User: The target is a cupin domain protein from a Marinimicrobia bacterium, annotated as (S)-ureidoglycine aminohydrolase: MELTTLNMYSWPIWSCEVSEFPWTYSDKETCFILEGKVIVTTDHEEVTIGPGDFIVFPKGLSCRWRVLKPIRKHYSFE

The starting binder is a nanobody: DVQLVESGGGLVQPGGSLRLSCAYSGSSFRLLYVDWYRQAPGKERELVAGIVRLGPNGADSTNYADSVKGRFTISRDSAKNTVYLQMNSLKPEDTAVYYCNALVFRGGQLYLYWGQGTQVTVSS

Where do they meet?

Model: The binder's CDR3 and adjoining framework pair backbone to backbone with target E2, T4 and L6. CDR1 and CDR2 cover a hydrophobic stretch from target F54 to P58. Nearby, binder D35 forms a salt bridge with target K28, and binder Y33 hydrogen-bonds to target E78.

All structures and binding changes here are computed, not measured. Numbering runs sequentially along each chain, without an antibody scheme, and mutations are always in the binder.

User: L to M at position 110 changes a leucine touching target M8, W11 and F54. Does this design bind less well than the starting one?

Model: Yes, it is predicted to bind less well. Methionine adds target L6 and T30, but its flexibility may cost more than that reach earns. The start remains the incumbent, the best design so far, on which each new one is built.

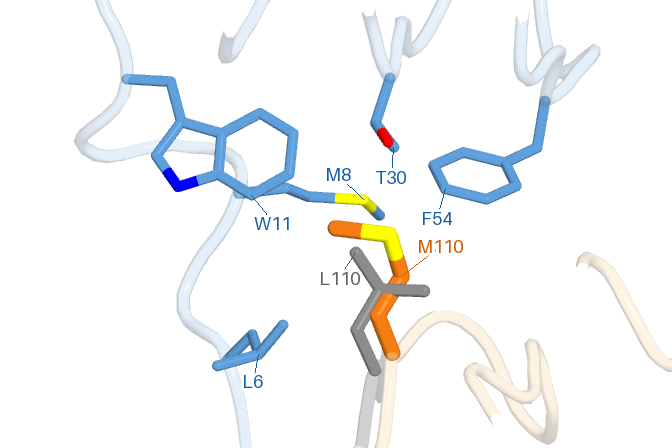
L to M at position 110, with the old side chain gray, the new one orange, and target L6, M8, W11, T30 and F54 blue. These views use one predicted model apiece and draw its polar contacts as dashes; some don't hold up in repeat predictions, and the text doesn't count them.

User: G to H at position 55 comes with L to N at position 112. The glycine grazes target V47; the leucine's backbone bonds to target T4. Should binding hold, rise or fall?

Model: It is expected to fall, so the incumbent stays. Histidine rests against target V47 and asparagine keeps the backbone bond, so the contacts leave the loss unexplained.

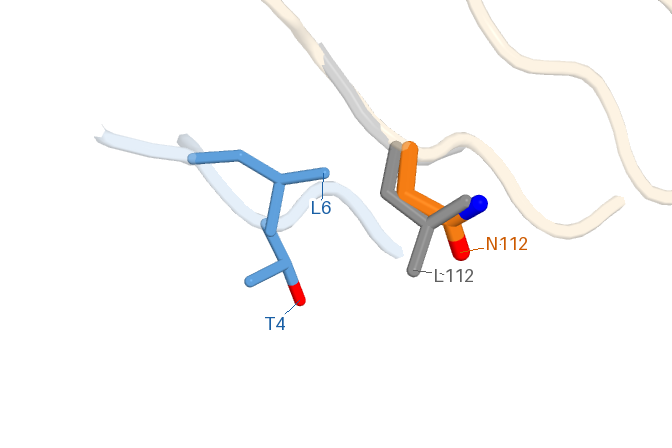
L to N at position 112, beside target T4 and L6.

User: Y to L at position 111 comes with L to K at position 112. The tyrosine touches target L3 and T5; the leucine pairs with target T4. What is predicted?

Model: Improvement. Those contacts persist, while lysine touches target L6 and forms a salt bridge with target E78. The charge pairing plausibly helps, though neither mutation is isolated. Both carry forward.

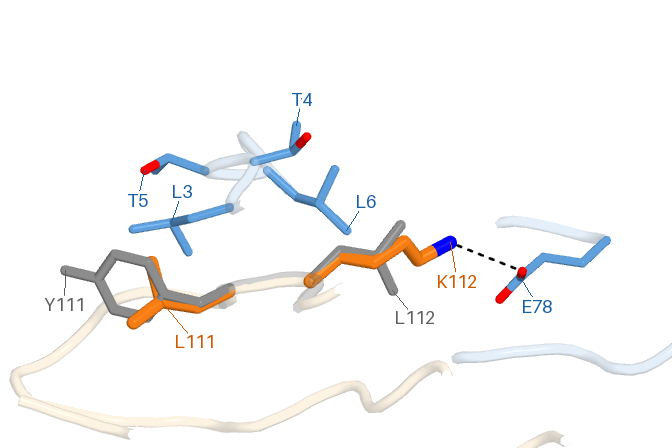
Y to L at position 111 and L to K at position 112, with target L3 through L6 and E78.

User: Binder L103 only brushes target L6 and T30. What does L to I at position 103 do?

Model: It greatly impairs predicted binding and is dropped. Isoleucine skims target K28, T30 and E78, and binder Y33 loses its hydrogen bond to target E78. Branching nearer the backbone may disturb this polar cluster.

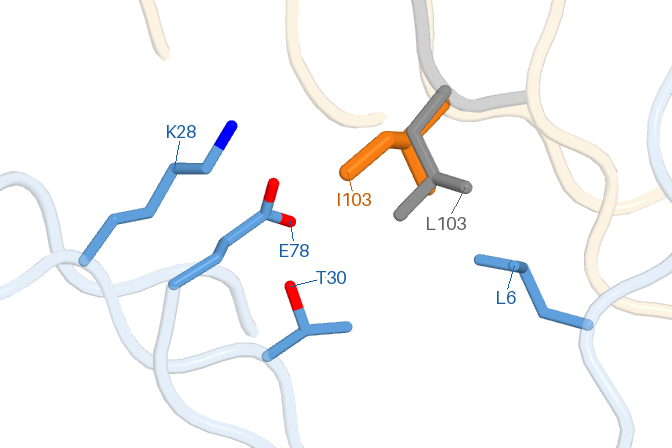
L to I at position 103, near target L6, K28, T30 and E78.

User: Binder Y113 lies against target M1 and L3. Which way does binding move with Y to V at position 113?

Model: Upward, in the prediction. Valine keeps both contacts and may better suit the extended backbone of a paired strand. It joins the incumbent.

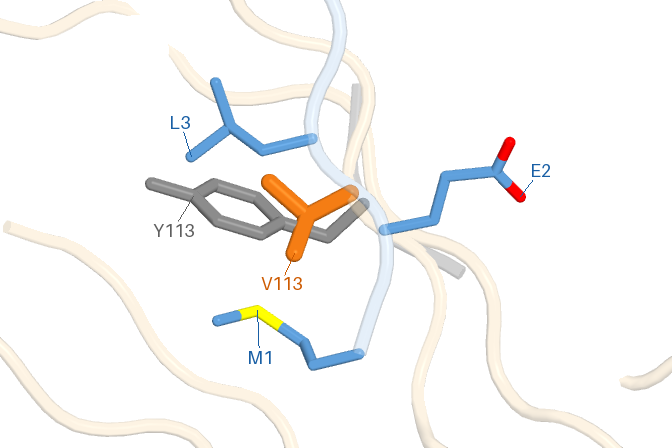
Y to V at position 113, with target M1, E2 and L3.

User: Binder L54 nestles among target E45, V47, I55, F57 and L61. Is L to V at position 54 an improvement?

Model: No, a predicted regression. Valine gains target P58 but loses target E45, V47 and L61, probably being too short to span the patch. Leucine stays.

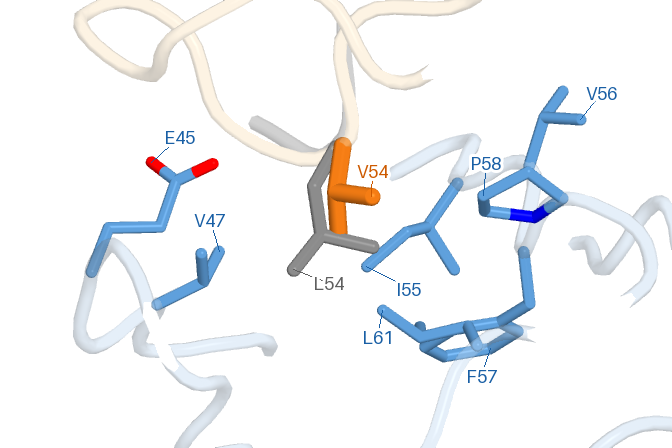
L to V at position 54, among target E45, V47, I55, F57, P58 and L61.

User: Binder F105 contacts target F54. Does the design with F to L at position 105 bind less well than the incumbent?

Model: No, it is predicted to bind better, and takes over. Leucine still meets target F54, while binder L32 shifts from there to target V56. The smaller side chain may let its neighbors settle.

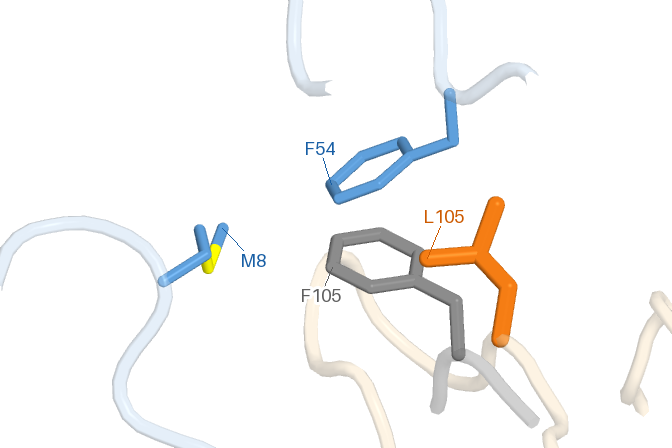
F to L at position 105, near target M8 and F54.

User: L to I at position 32 comes with L to W at position 103. These leucines touch target V56 and T30, respectively. Is the design expected to keep, gain or lose binding?

Model: It is expected to lose a great deal, and is discarded. No reliable bound arrangement emerges, so the contacts cannot implicate either mutation.

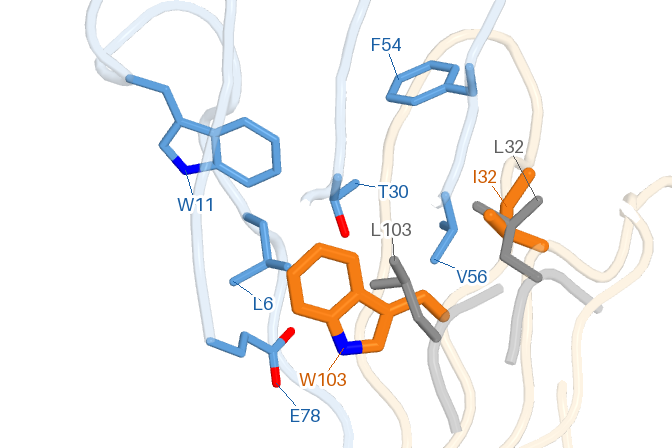
L to I at position 32 and L to W at position 103, with target residues including T30, F54 and V56.

User: V to L at position 52 comes with P to A at position 56. The valine touches target V56 and P58; the proline has no lasting contact. What is the prediction?

Model: Improvement. Leucine also reaches target K28, perhaps filling space beside its hydrocarbon stem. Alanine makes no consistent contact but could alter the loop, so the credit is unresolved. Both are kept.

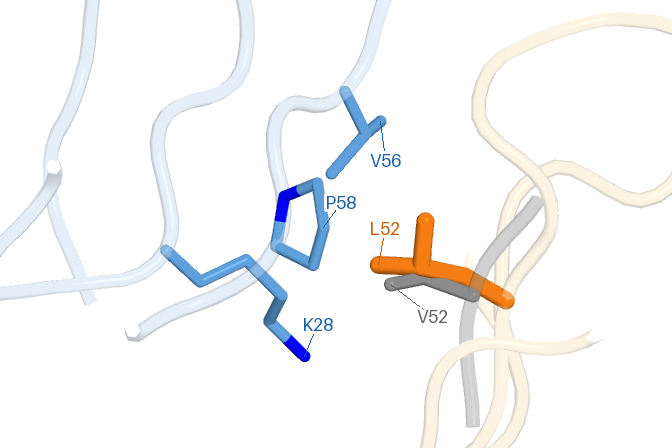
V to L at position 52, with target K28, V56 and P58.

User: Binder Y33 lies against target K28, V56 and E78, hydrogen-bonding to the last. Explain what Y to I at position 33 does.

Model: It severely impairs modelled binding. Isoleucine retains target K28 and V56 but loses target E78, and binder L32 leaves target V56. Tyrosine's reach and hydroxyl both seem useful, and it stays.

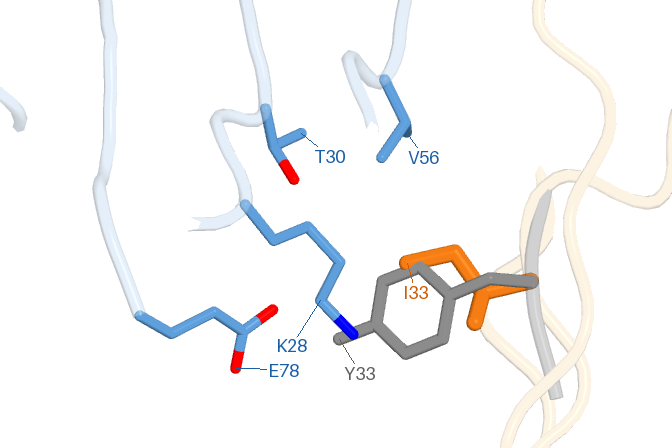
Y to I at position 33, with target K28, T30, V56 and E78.

User: L to Y at position 111 comes with K to L at position 112. Binder L111 touches target T5; binder K112 bonds to target T4 and E78. In which direction does binding go?

Model: Downward, as computed, so the incumbent holds. Tyrosine adds target L3 and leucine adds target L6, but these apparently cannot replace the lost salt bridge.

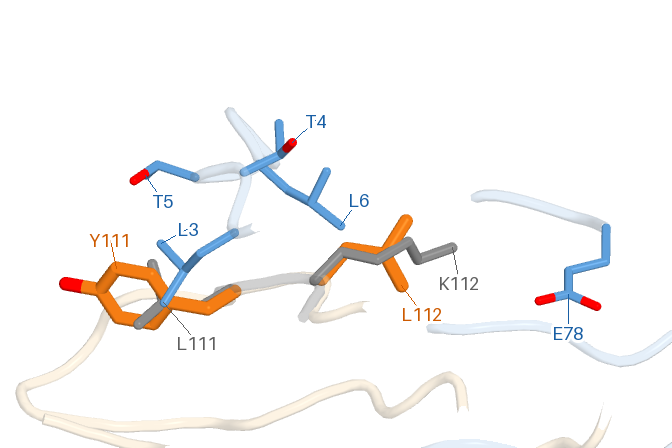
L to Y at position 111 and K to L at position 112, with target L3 through L6 and E78.

User: L to Y at position 52 comes with V to Y at position 113. The leucine touches target K28, V56 and P58; the valine, target M1 and L3. Is this an improvement?

Model: No, a large predicted regression, and neither is kept. Binder Y52 retains only target P58, suggesting the ring is too bulky. Binder Y113 keeps valine's contacts but undoes an earlier gain, so both may contribute.

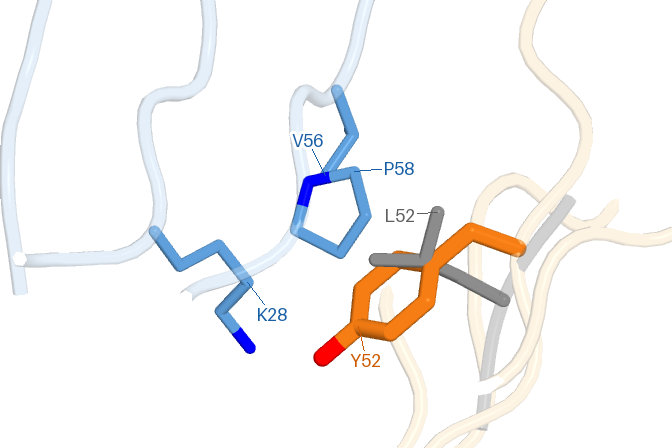
L to Y at position 52, with target K28, V56 and P58.

User: Binder L54 now touches target E45, V47, I55 and F57. Does L to W at position 54 weaken binding?

Model: Yes, predicted binding is weaker, although tryptophan reaches more of the target and hydrogen-bonds to target E45. Since valine also loses, the patch seems to prefer leucine's intermediate size. Leucine remains.

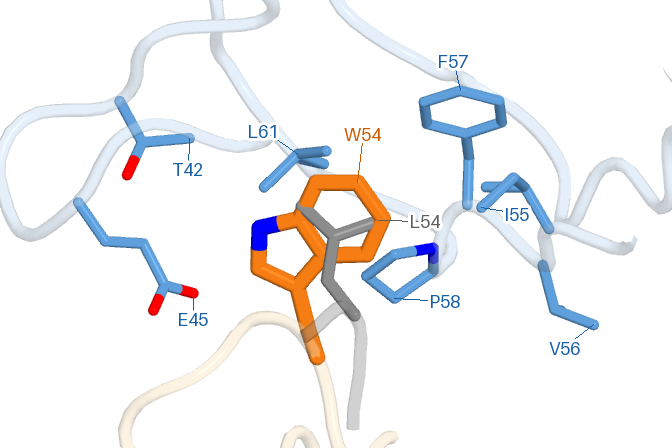
L to W at position 54, among target E45, I55, F57, P58 and L61.

User: Binder L32 rests on target V56. With L to I at position 32 alone, is binding likely kept, gained or lost?

Model: Lost, by a wide predicted margin, so the incumbent stands. Isoleucine still touches target V56, so contacts offer no explanation; its branching might strain CDR1.

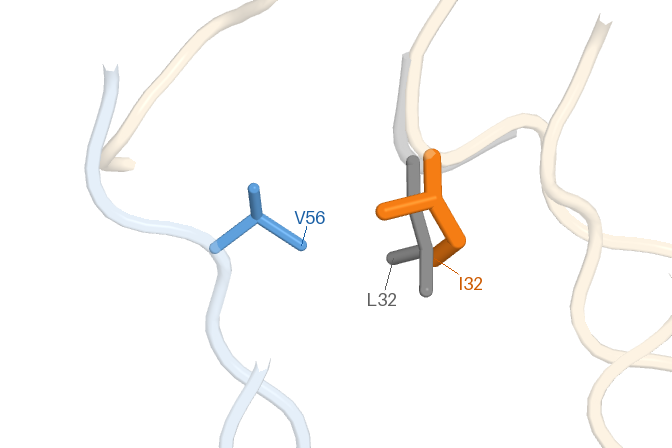
L to I at position 32, beside target V56.

User: R to A at position 30 accompanies L to I at position 32. The arginine hydrogen-bonds to the backbone of target F54; the leucine meets target V56. Briefly, what follows?

Model: A steep predicted decline, and both are dropped. Alanine loses the hydrogen bond, but the isoleucine is very costly alone, so the arginine's worth is unclear.

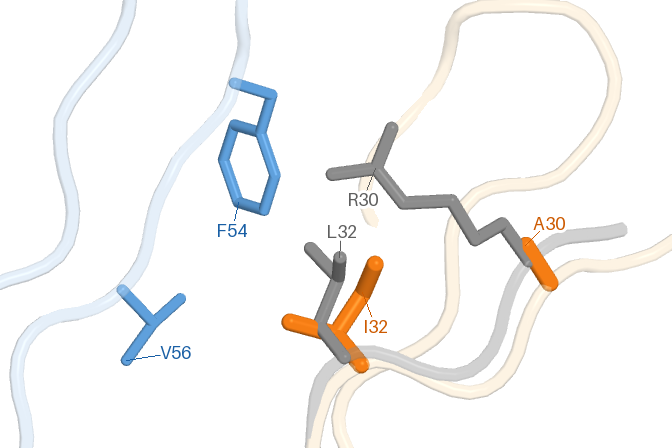
R to A at position 30 and L to I at position 32, with target F54 and V56.

User: Binder L111 contacts target T5. What does L to M at position 111 do?

Model: It leaves predicted binding about unchanged. Methionine adds target L3, perhaps offset by its greater flexibility. The incumbent keeps leucine.

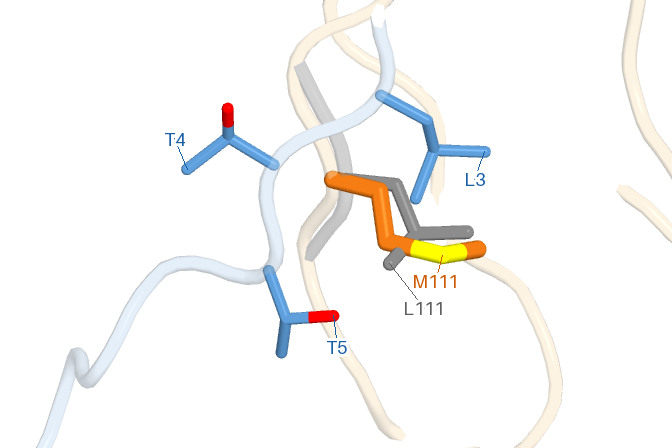
L to M at position 111, along target L3, T4 and T5.

User: G to S at position 55 comes with K to T at position 112. The glycine's backbone bonds to target E45; the lysine bonds to target T4 and E78. Which way does binding shift?

Model: Downward, by prediction, and neither carries forward. Serine hydrogen-bonds to target E45, while threonine touches target T4 and L6 but forms no salt bridge. The missing charge is a plausible cause, though the serine could also matter.

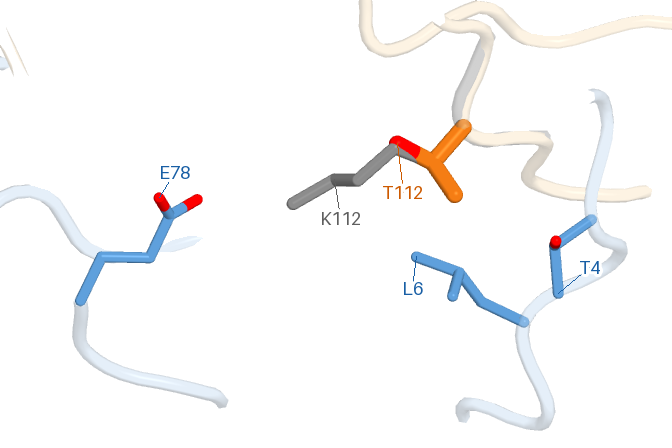
K to T at position 112, with target T4, L6 and E78.

User: Binder D35 forms a salt bridge with target K28. Does D to E at position 35 improve binding?

Model: No, predicted binding regresses sharply, so aspartate stays. The bridge survives, but binder L52 loses target K28 and binder Y33 sits less snugly against target E78. The longer acid may displace this cluster.

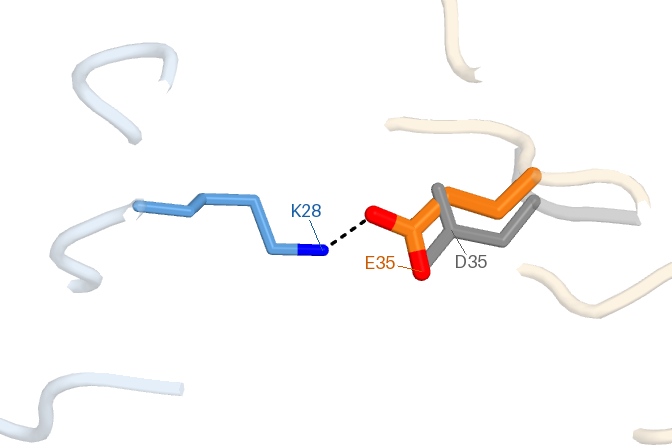
D to E at position 35, facing target K28.

User: D to S at position 35 comes with L to V at position 54. The aspartate pairs with target K28; the leucine touches target E45, V47, I55 and F57. Does this design bind less well?

Model: Yes, it is expected to bind far less well, and is rejected. Its placement is too uncertain to read contacts from. Serine lacks the charge for a salt bridge and valine is already unfavorable alone, so both may hurt.

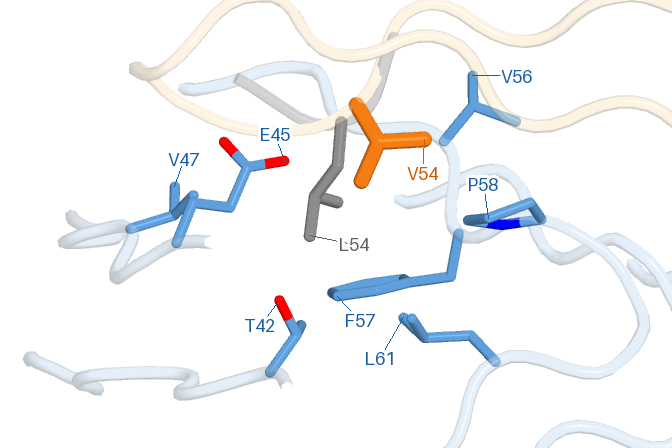
L to V at position 54, laid onto the earlier design's pose, near target E45, V47, F57, P58 and L61.

User: Which design is best overall?

Model: The incumbent, carrying L52, A56, L105, L111, K112 and V113, is predicted to bind far better than the start, with a confidently modelled interface.

Its sequence is: DVQLVESGGGLVQPGGSLRLSCAYSGSSFRLLYVDWYRQAPGKERELVAGILRLGANGADSTNYADSVKGRFTISRDSAKNTVYLQMNSLKPEDTAVYYCNALVLRGGQLLKVWGQGTQVTVSS

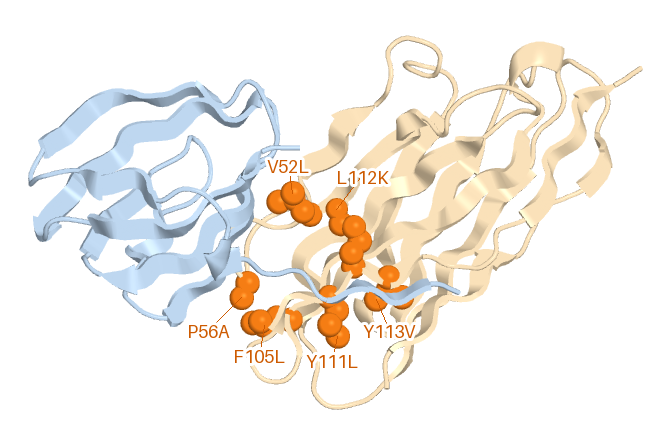
The whole final complex, with the target pale blue, the binder pale orange and side chains that differ from the start as orange spheres.

User: What does this target want from a binder?

Model: The predictions favor a binder strand paired with target E2, T4 and L6, bearing leucine at 110, leucine or methionine at 111, lysine at 112 facing target E78, and valine rather than tyrosine at 113. They also favor a closely fitted polar cluster, with binder Y33 bonded to target E78 and the short acid of binder D35 paired with target K28.

Across the hydrophobic face, they favor leucine at binder positions 32, 52, 54, 103 and 105. They argue against isoleucine at 32, 33 or 103, valine at 54, aromatic rings at 52, 54 or 105, methionine at 110 and a longer acid at 35. Side chain shape appears to matter more here than reaching extra target residues.